# Fitting a minibinder to a Bacillus DUF3906 protein

The target is a DUF3906 domain-containing protein from Bacillus: MIHRYEIDFSVMYDGKVTDLQSAIIPANSLEEANKKLQSEVKRRLGKCVVTIDHTSLLVSEDSRYTIG

The starting design is an 88-residue minibinder: MSEDEKIIRMFSKQLEEMPPETARRIIESIRELRKGGASADEAFDLAVALMLSAPEEGIDFEVRMRFPKGLSPSLKALMRRLVRRLSQ

Modelled complex:
């Protein structure tokens, strides 16, 4: 089943951490959503570390479950 | 020294980690943002945000750009113009 995961993240290059960004990612698990995010960010930005700040599972447009 | 050379020296370690085409676009964005009044660190952060916010064919999600608290109205306007340029 495909869910919608909201992930707030930042990017780190050699100790420099950027401001938080957000994405809503369709996936069947949080593990898959994280993998999709990591893969695409690294494809665009190269060798960087993606730091997850907060994740939630969107149940409807007005509600969500916090995962971590 | 040209502005691009100054940017490259300032962020060389970070730029080395990027694909060459990405690094070029980041330098261009930093130059524009610095010209618009952003600090070096602000310009770098905003330039990375621009690259992440660009739509990409075959990707079923988009990264939502967030402006840092206190970003000037003129820099917000510049960022909106730069985002539009990425969509062309």
């Amino acid at each position: 089943m495909i869910h919608r995961y909201e992930i707030d993240f930042s990017v780190m290059y050699d100790g420099k951490v950027t401001d938080l960004q957000s994405a809503i990612i369709p996936a069947n698990s949080l593990e898959e959503a994280n993998k999709k995010l990591q893969s695409e960010v690294k494809r665009r930005l190269g060798k960087c570390v993606v730091t997850i700040d907060h994740t939630s599972l969107l149940v409807s447009e007005d509600s969500r479950y916090t995962i971590g | 020294m040209s502005e691009d050379e100054k940017i490259i020296r300032m962020f060389s370690k970070q730029l080395e980690e990027m694909p060459p085409e990405t690094a070029r676009r980041i330098i261009e964005s930093i130059r524009e943002l610095r010209k618009g009044g952003a600090s070096a660190d602000e310009a770098f952060d905003l330039a990375v945000a621009l690259m992440l916010s660009a739509p990409e064919e075959g990707i079923d999600f988009e990264v939502r750009m967030r402006f840092p608290k206190g970003l000037s109205p003129s820099l917000k306007a510049l960022m909106r113009r730069l985002v539009r340029r990425l969509s062309q």

The site on the target spans a helix carrying E40, V41, R44 and L45, strands that include F9 and Q21 to P26, and a loop around Y13, K16 and T18. The binder meets it mainly with helices 1 and 3 and the long loop after helix 3. All structures and binding effects here come from computation, not measurement.

Each candidate is a set of edits to the template, the best design so far, and is compared with it. Target residues are flagged as such, and all others belong to the binder.

## The end of helix 3 and the target's helix

Would ordering E17->D/L52->I/A54->F give me a better binder than I have now? No, the prediction is an equivalent binder. L52, on helix 3, rests against the target's hydrophobic F9, V41 and L45. Isoleucine trades target V41 for V11 and keeps the backbone hydrogen bond to target R44, as does the new phenylalanine at loop position 54. On helix 1, the shorter D17 gives up its hold on target Y13 and its backbone bond to target K47. The patch seems to accept a similarly sized hydrophobe at 52, but the template stays.

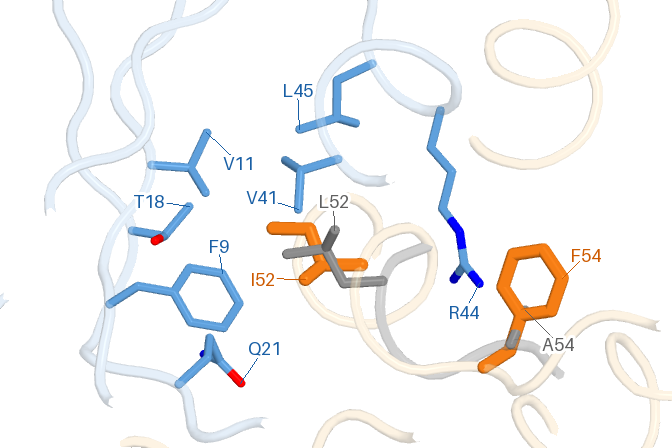
L52->I and A54->F near target F9, V11, V41, R44 and L45, with old side chains in gray, new ones in orange and target residues in blue. These views use one predicted model apiece and draw its polar contacts as dashes; the text goes by what most predictions agree on, which may be fewer bonds.

Would F11->I/L52->A/A54->S strengthen how the binder grips the target? No, the modelled grip is far weaker. Positions 52 and 54 still bond to target R44 through their backbones, and I11 on helix 1 reaches target Y13, but A52 is too short for the patch that leucine covered. Losing that buried surface is a likely cause, though the other edits may contribute.

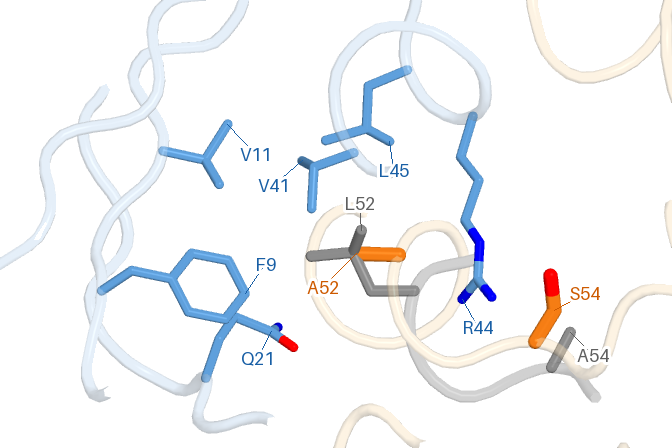
L52->A and A54->S beside target F9, V41, R44 and L45.

True or false: P19->Q/T22->D/L52->D would boost the binder's affinity. False; predicted affinity falls steeply. In the template, loop residue P19 leans on target L45 and G46, and T22 on helix 2 bonds to the backbone of target R44. This candidate cannot be placed reliably, so its contacts are unknown. Burying a charged aspartate where L52 sat would plausibly be costly.

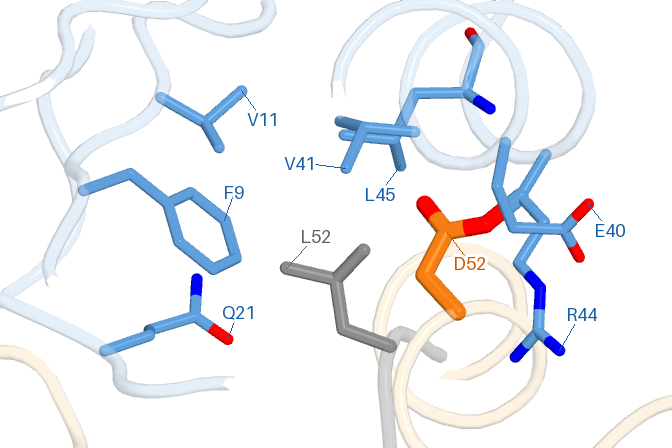
L52->D, with target F9, V41, R44 and L45.

## The long loop and the face of helix 3

Is the S29->G/D60->G/V63->P variant a stronger binder? Yes, it is predicted to be stronger, and it becomes the template. Local contacts don't explain why: G60 drops aspartate's salt bridge to target K36, P63 loses valine's contact with target F9, and position 29 on helix 2 has no lasting contact. Flexible glycine and rigid proline may together suit the loop's bound shape. Helix 1 also changes its contacts, with M10 and F11 replacing Q14 and E17 against target Y13.

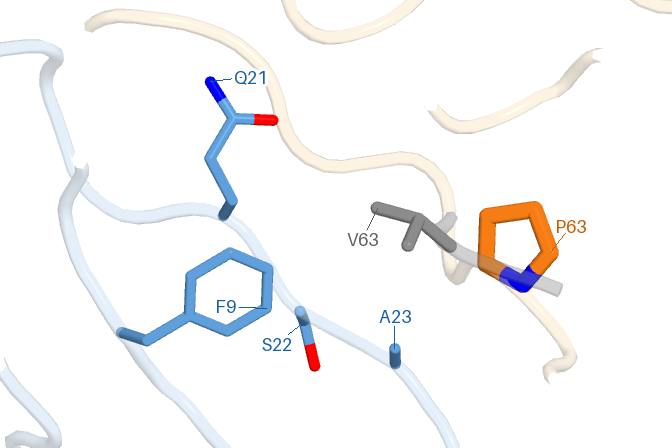
V63->P near target F9, S22 and A23.

What does S12->A/I59->P do to affinity? Nothing meaningful; computed affinity holds steady, and neither edit is kept. Position 12 on helix 1 has no regular partner on the target either way. In the loop, proline loses isoleucine's contact with target E40, which suggests that contact is dispensable here.

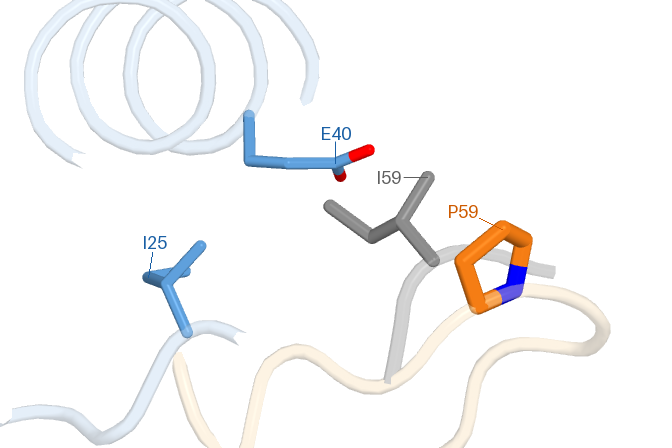
I59->P with target I25 and E40.

Would ordering F44->Q/K69->R get me a better binder? No, a worse one is expected. F44, on helix 3, lies against target Y13, K16 and T18, whereas glutamine only grazes the first two. Loop position 69 just brushes target D19 with either side chain. The broad aromatic face is probably what is missed, even though D45 gains a salt bridge to target K16.

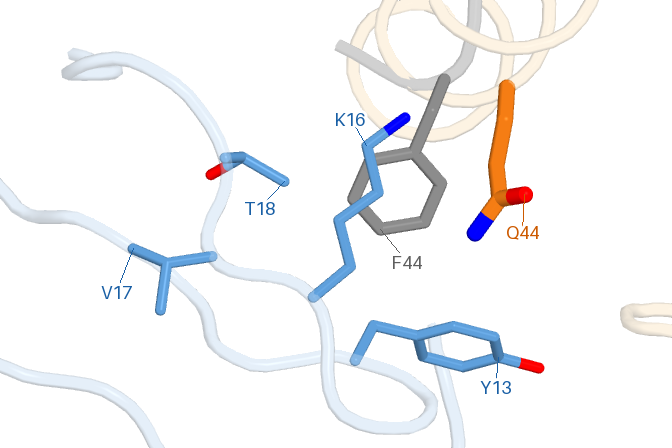
F44->Q beside target Y13, K16, V17 and T18.

Would V48->T/P63->V tighten the grip? No, the predicted grip weakens. On helix 3, threonine keeps valine's contact with target T18 and adds target L45, while position 63 skims target S22 and A23 as before. Nearby, D45 loses its contact with target T18 and its hydrogen bond to target D19. A hydroxyl in a greasy spot could be the cost, as could losing proline's restraint on the loop.

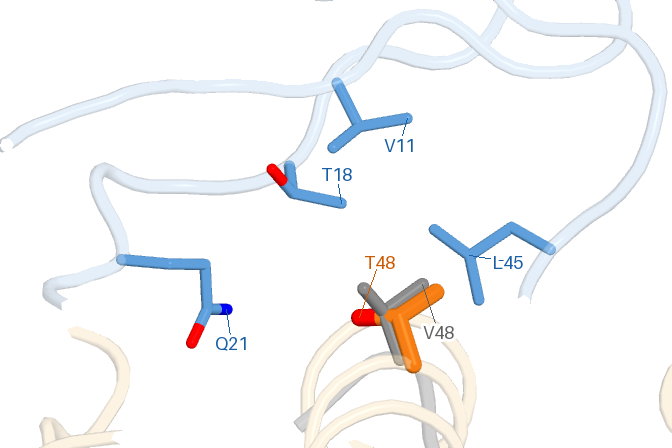
V48->T among target V11, T18, Q21 and L45.

## Positions 56 and 64 across the target's helix and strands

True or false: E56->F/R64->Y would raise affinity. False; modelled affinity stays level, and the template stands. Both loop residues give up salt bridges, E56 to target R43 and R64 to target E6, and Y64 retains only the contact with target I24. There may be compensation: F56 lies along target R43 and R44 with no negative charge to repel target E40, and R66 takes over the bridge to target E6.

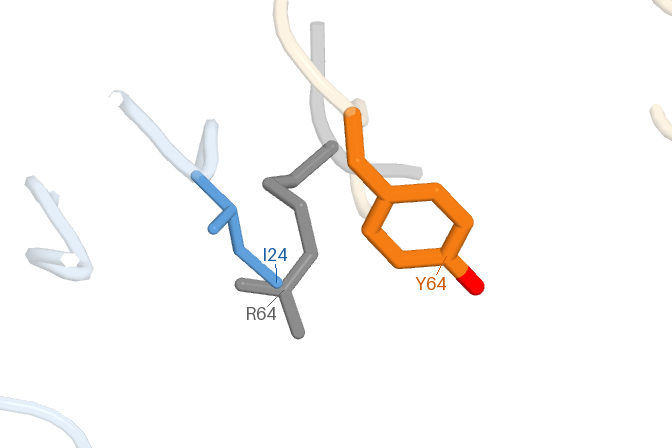
R64->Y beside target I24, with the old binder laid onto the new pose.

Is the F11->L/A54->S/E56->F variant a stronger binder? No, it is computed to be much weaker. L11 still meets target Y13 but no longer reaches target L45, S54 keeps the backbone bond to target R44, and F56 again swaps its salt bridge for packing. Since E56->F was tolerated in the previous candidate, suspicion falls on the other edits. The earlier candidate pairing a lost ring at 11 with A54->S also fell sharply, so those two cannot be separated.

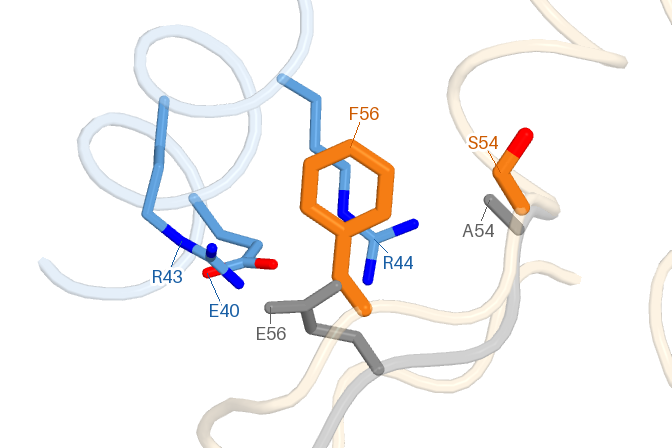
E56->F and A54->S near target E40, R43 and R44.

What does A49->G/R64->L do to affinity? It raises predicted affinity, and both edits enter the template. Leucine cannot form arginine's salt bridge, but it still touches target E6, lies along target S22, A23 and I24, and keeps the backbone pairing with target S22. R66 gains a hydrogen bond to that serine too. Charge at 64 therefore looks optional. G49 on helix 3 is as marginal to target Q21 as alanine was, yet it may matter indirectly, so neither edit can claim the gain.

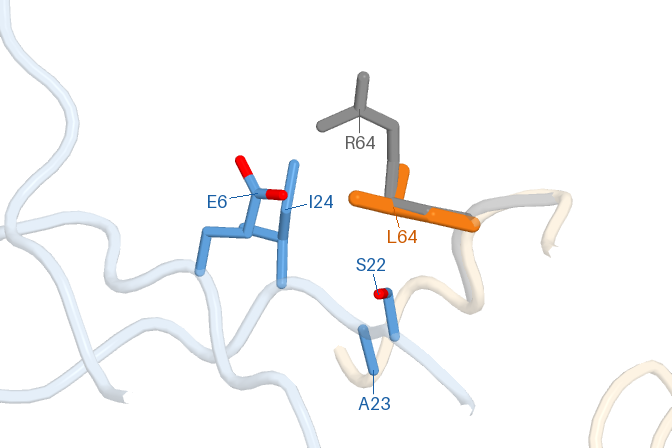
R64->L against target E6, S22, A23 and I24.

## The strand pairing and the helices behind it

Would ordering E21->K/D45->T/L64->R improve on what I have? No, the prediction is a worse binder. R64 restores the salt bridge to target E6, and position 21 on helix 2 has no stable contact. T45 keeps aspartate's contact with target T18 and its bond to the backbone of target D19, while removing a like-charge pairing. That sounds favorable, but M10 loses its hold on target Y13 and D14, which may outweigh it.

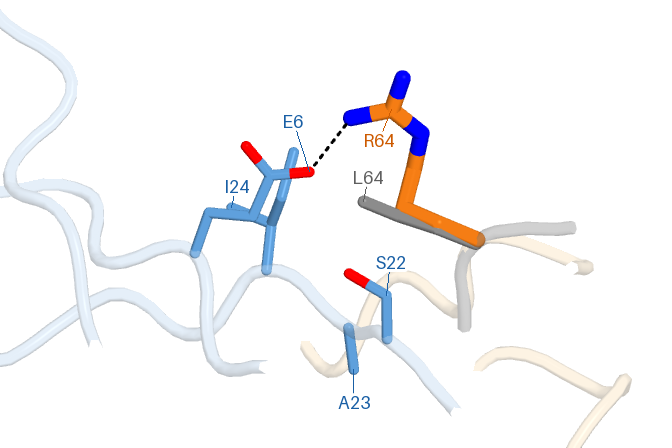
L64->R with target E6, S22, A23 and I24.

Would D45->T/I59->S/L64->R strengthen the grip? No, it weakens the computed grip greatly. R64 again bridges to target E6, and M10 again comes away from the target's loop. This time T45 also lacks the bond to target D19, and the small S59 hardly reaches target E40. Since proline at 59 shed that contact without evident harm, accumulated losses are a likelier explanation than that contact alone.

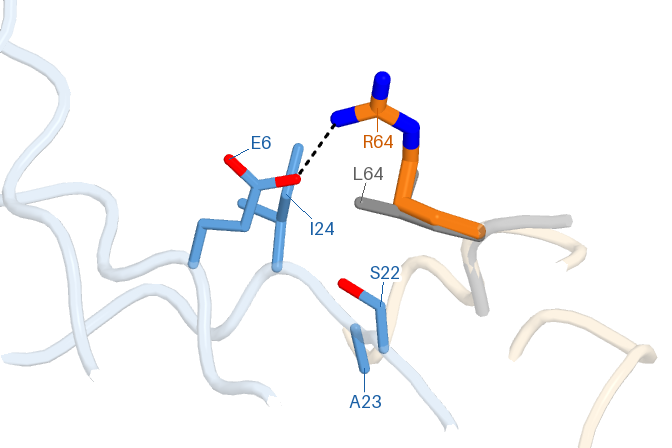
L64->R alongside target E6 and S22 to I24.

True or false: K35->R/L64->R would boost affinity. False; expected affinity goes down. Position 35 on helix 2 makes no lasting contact, and R64 adds its salt bridge while keeping leucine's strand contacts. The visible losses are elsewhere: R66 lets go of target L20 and its hydrogen bond to target S22, and M10 leaves target D14. These may contribute, but the cause is unclear.

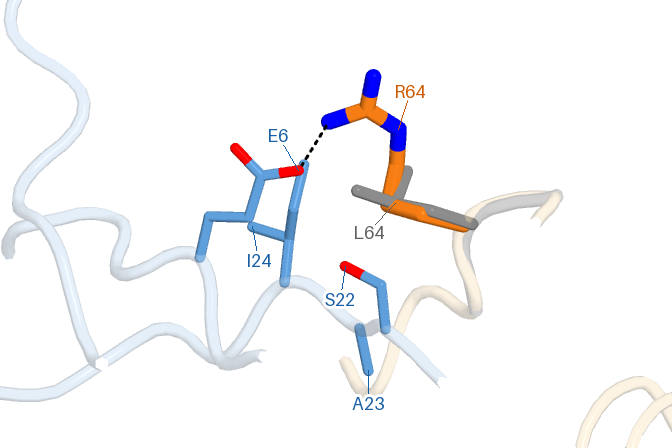
L64->R near target E6, S22, A23 and I24.

Is the A43->L/L64->R/L82->N variant a stronger binder? Yes, stronger in the prediction, and it is the new template. R64 makes the same contacts as in the previous candidate, so arginine alone is an unlikely explanation. Neither L43 on helix 3 nor N82 on helix 4 engages the target steadily. They may adjust the binder's own packing, and F44 does gain contact with target V17, although D41 loses its salt bridge to target K16.

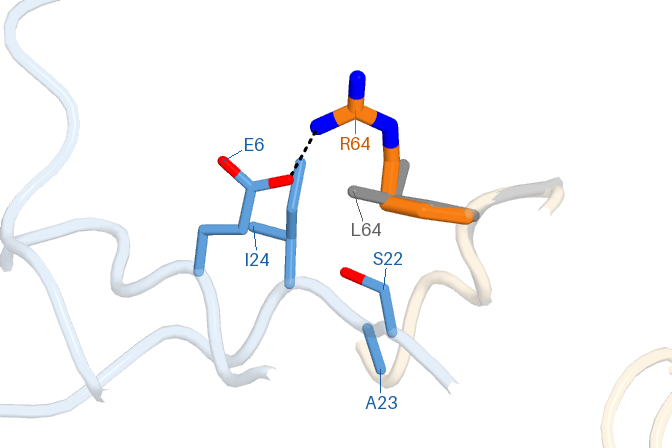
L64->R beside target E6 and the strand residues S22, A23 and I24.

## Helices 1 and 3 around the target's Y13 loop

What does F11->W/P68->Y do to affinity? It lowers modelled affinity sharply. Tryptophan keeps phenylalanine's contact with target Y13 and adds target L45, while loop position 68 loses a faint contact with target D19. Around them, Q14 loses its hydrogen bond to target Y13, M10 leaves target K16, and F44 leaves target V17. The larger ring may crowd its neighbors, or removing proline may loosen the loop.

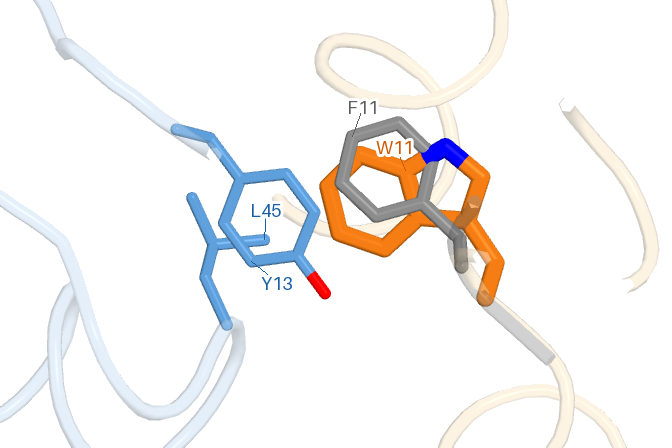
F11->W with target Y13 and L45.

Would ordering D45->A/G60->D give me a better binder? No, a far worse one is predicted. D45 sits against target T18 and hydrogen-bonds to target Q21 and the backbone of target D19, bonds that alanine's methyl group cannot make. That loss is a plausible cause. D60 regains contact with target P26, but it also removes a glycine that arrived with an earlier improvement.

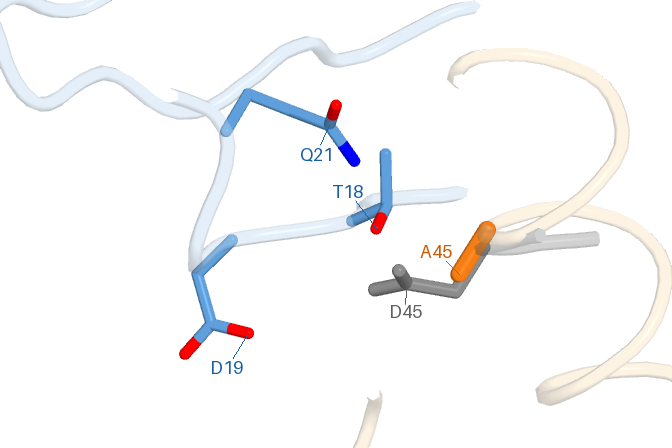
D45->A near target T18, D19 and Q21.

Would Q14->E/V48->I strengthen the binder's hold? No, predicted binding is far weaker. On helix 1, Q14 hydrogen-bonds to target Y13 and the backbone of target L45. Glutamate lacks the amide's hydrogen-bond donor and makes neither bond, which probably leaves its charge poorly satisfied against target L45 and G46. I48 meets target T18 as valine did, though its extra bulk could also count.

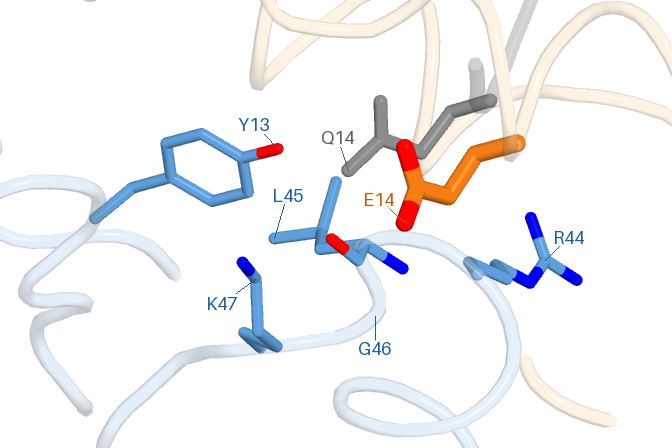
Q14->E among target Y13, L45, G46 and K47.

## The whole interface

The best design carries S29->G/A43->L/A49->G/D60->G/V63->P/L82->N and is predicted to bind far better than the start: MSEDEKIIRMFSKQLEEMPPETARRIIEGIRELRKGGASADELFDLAVGLMLSAPEEGIGFEPRMRFPKGLSPSLKALMRRNVRRLSQ

None of the retained edits is a main contact, which suggests that they help by shaping how the binder presents side chains it already had.

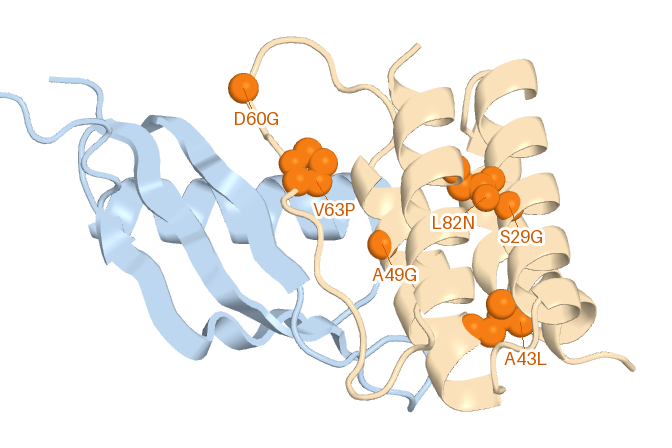
The whole final complex, with the target in pale blue, the binder in pale orange and side chains that differ from the start as orange spheres.

## What this target wants

The predictions favor a hydrophobic center, with leucine or isoleucine at binder position 52 over target F9 and L45. Around it they favor phenylalanine at 11 and 44 against the target's Y13 to T18 loop, and valine at 48. M10 on target Y13 and F61 on target A23 and I25 also carry the modelled interface, though neither is varied.

At the rim, they favor side chains that hydrogen-bond: Q14 with its amide donor, and D45 despite the nearby negative charge of target D19. The long loop pairs its backbone with target I24 and S22 through E62 and R64, and does best with G60 and P63. Either arginine or leucine can serve at 64.

Because the edits come in groups, the warnings are inferences. The predictions argue against a tiny or charged residue at 52, a smaller or bulkier replacement for F11, serine at 54, a negative charge at 14, losing the ring at 44, and replacing D45 or V48. They also give little reason to chase an extra salt bridge at the expense of existing packing and hydrogen bonds.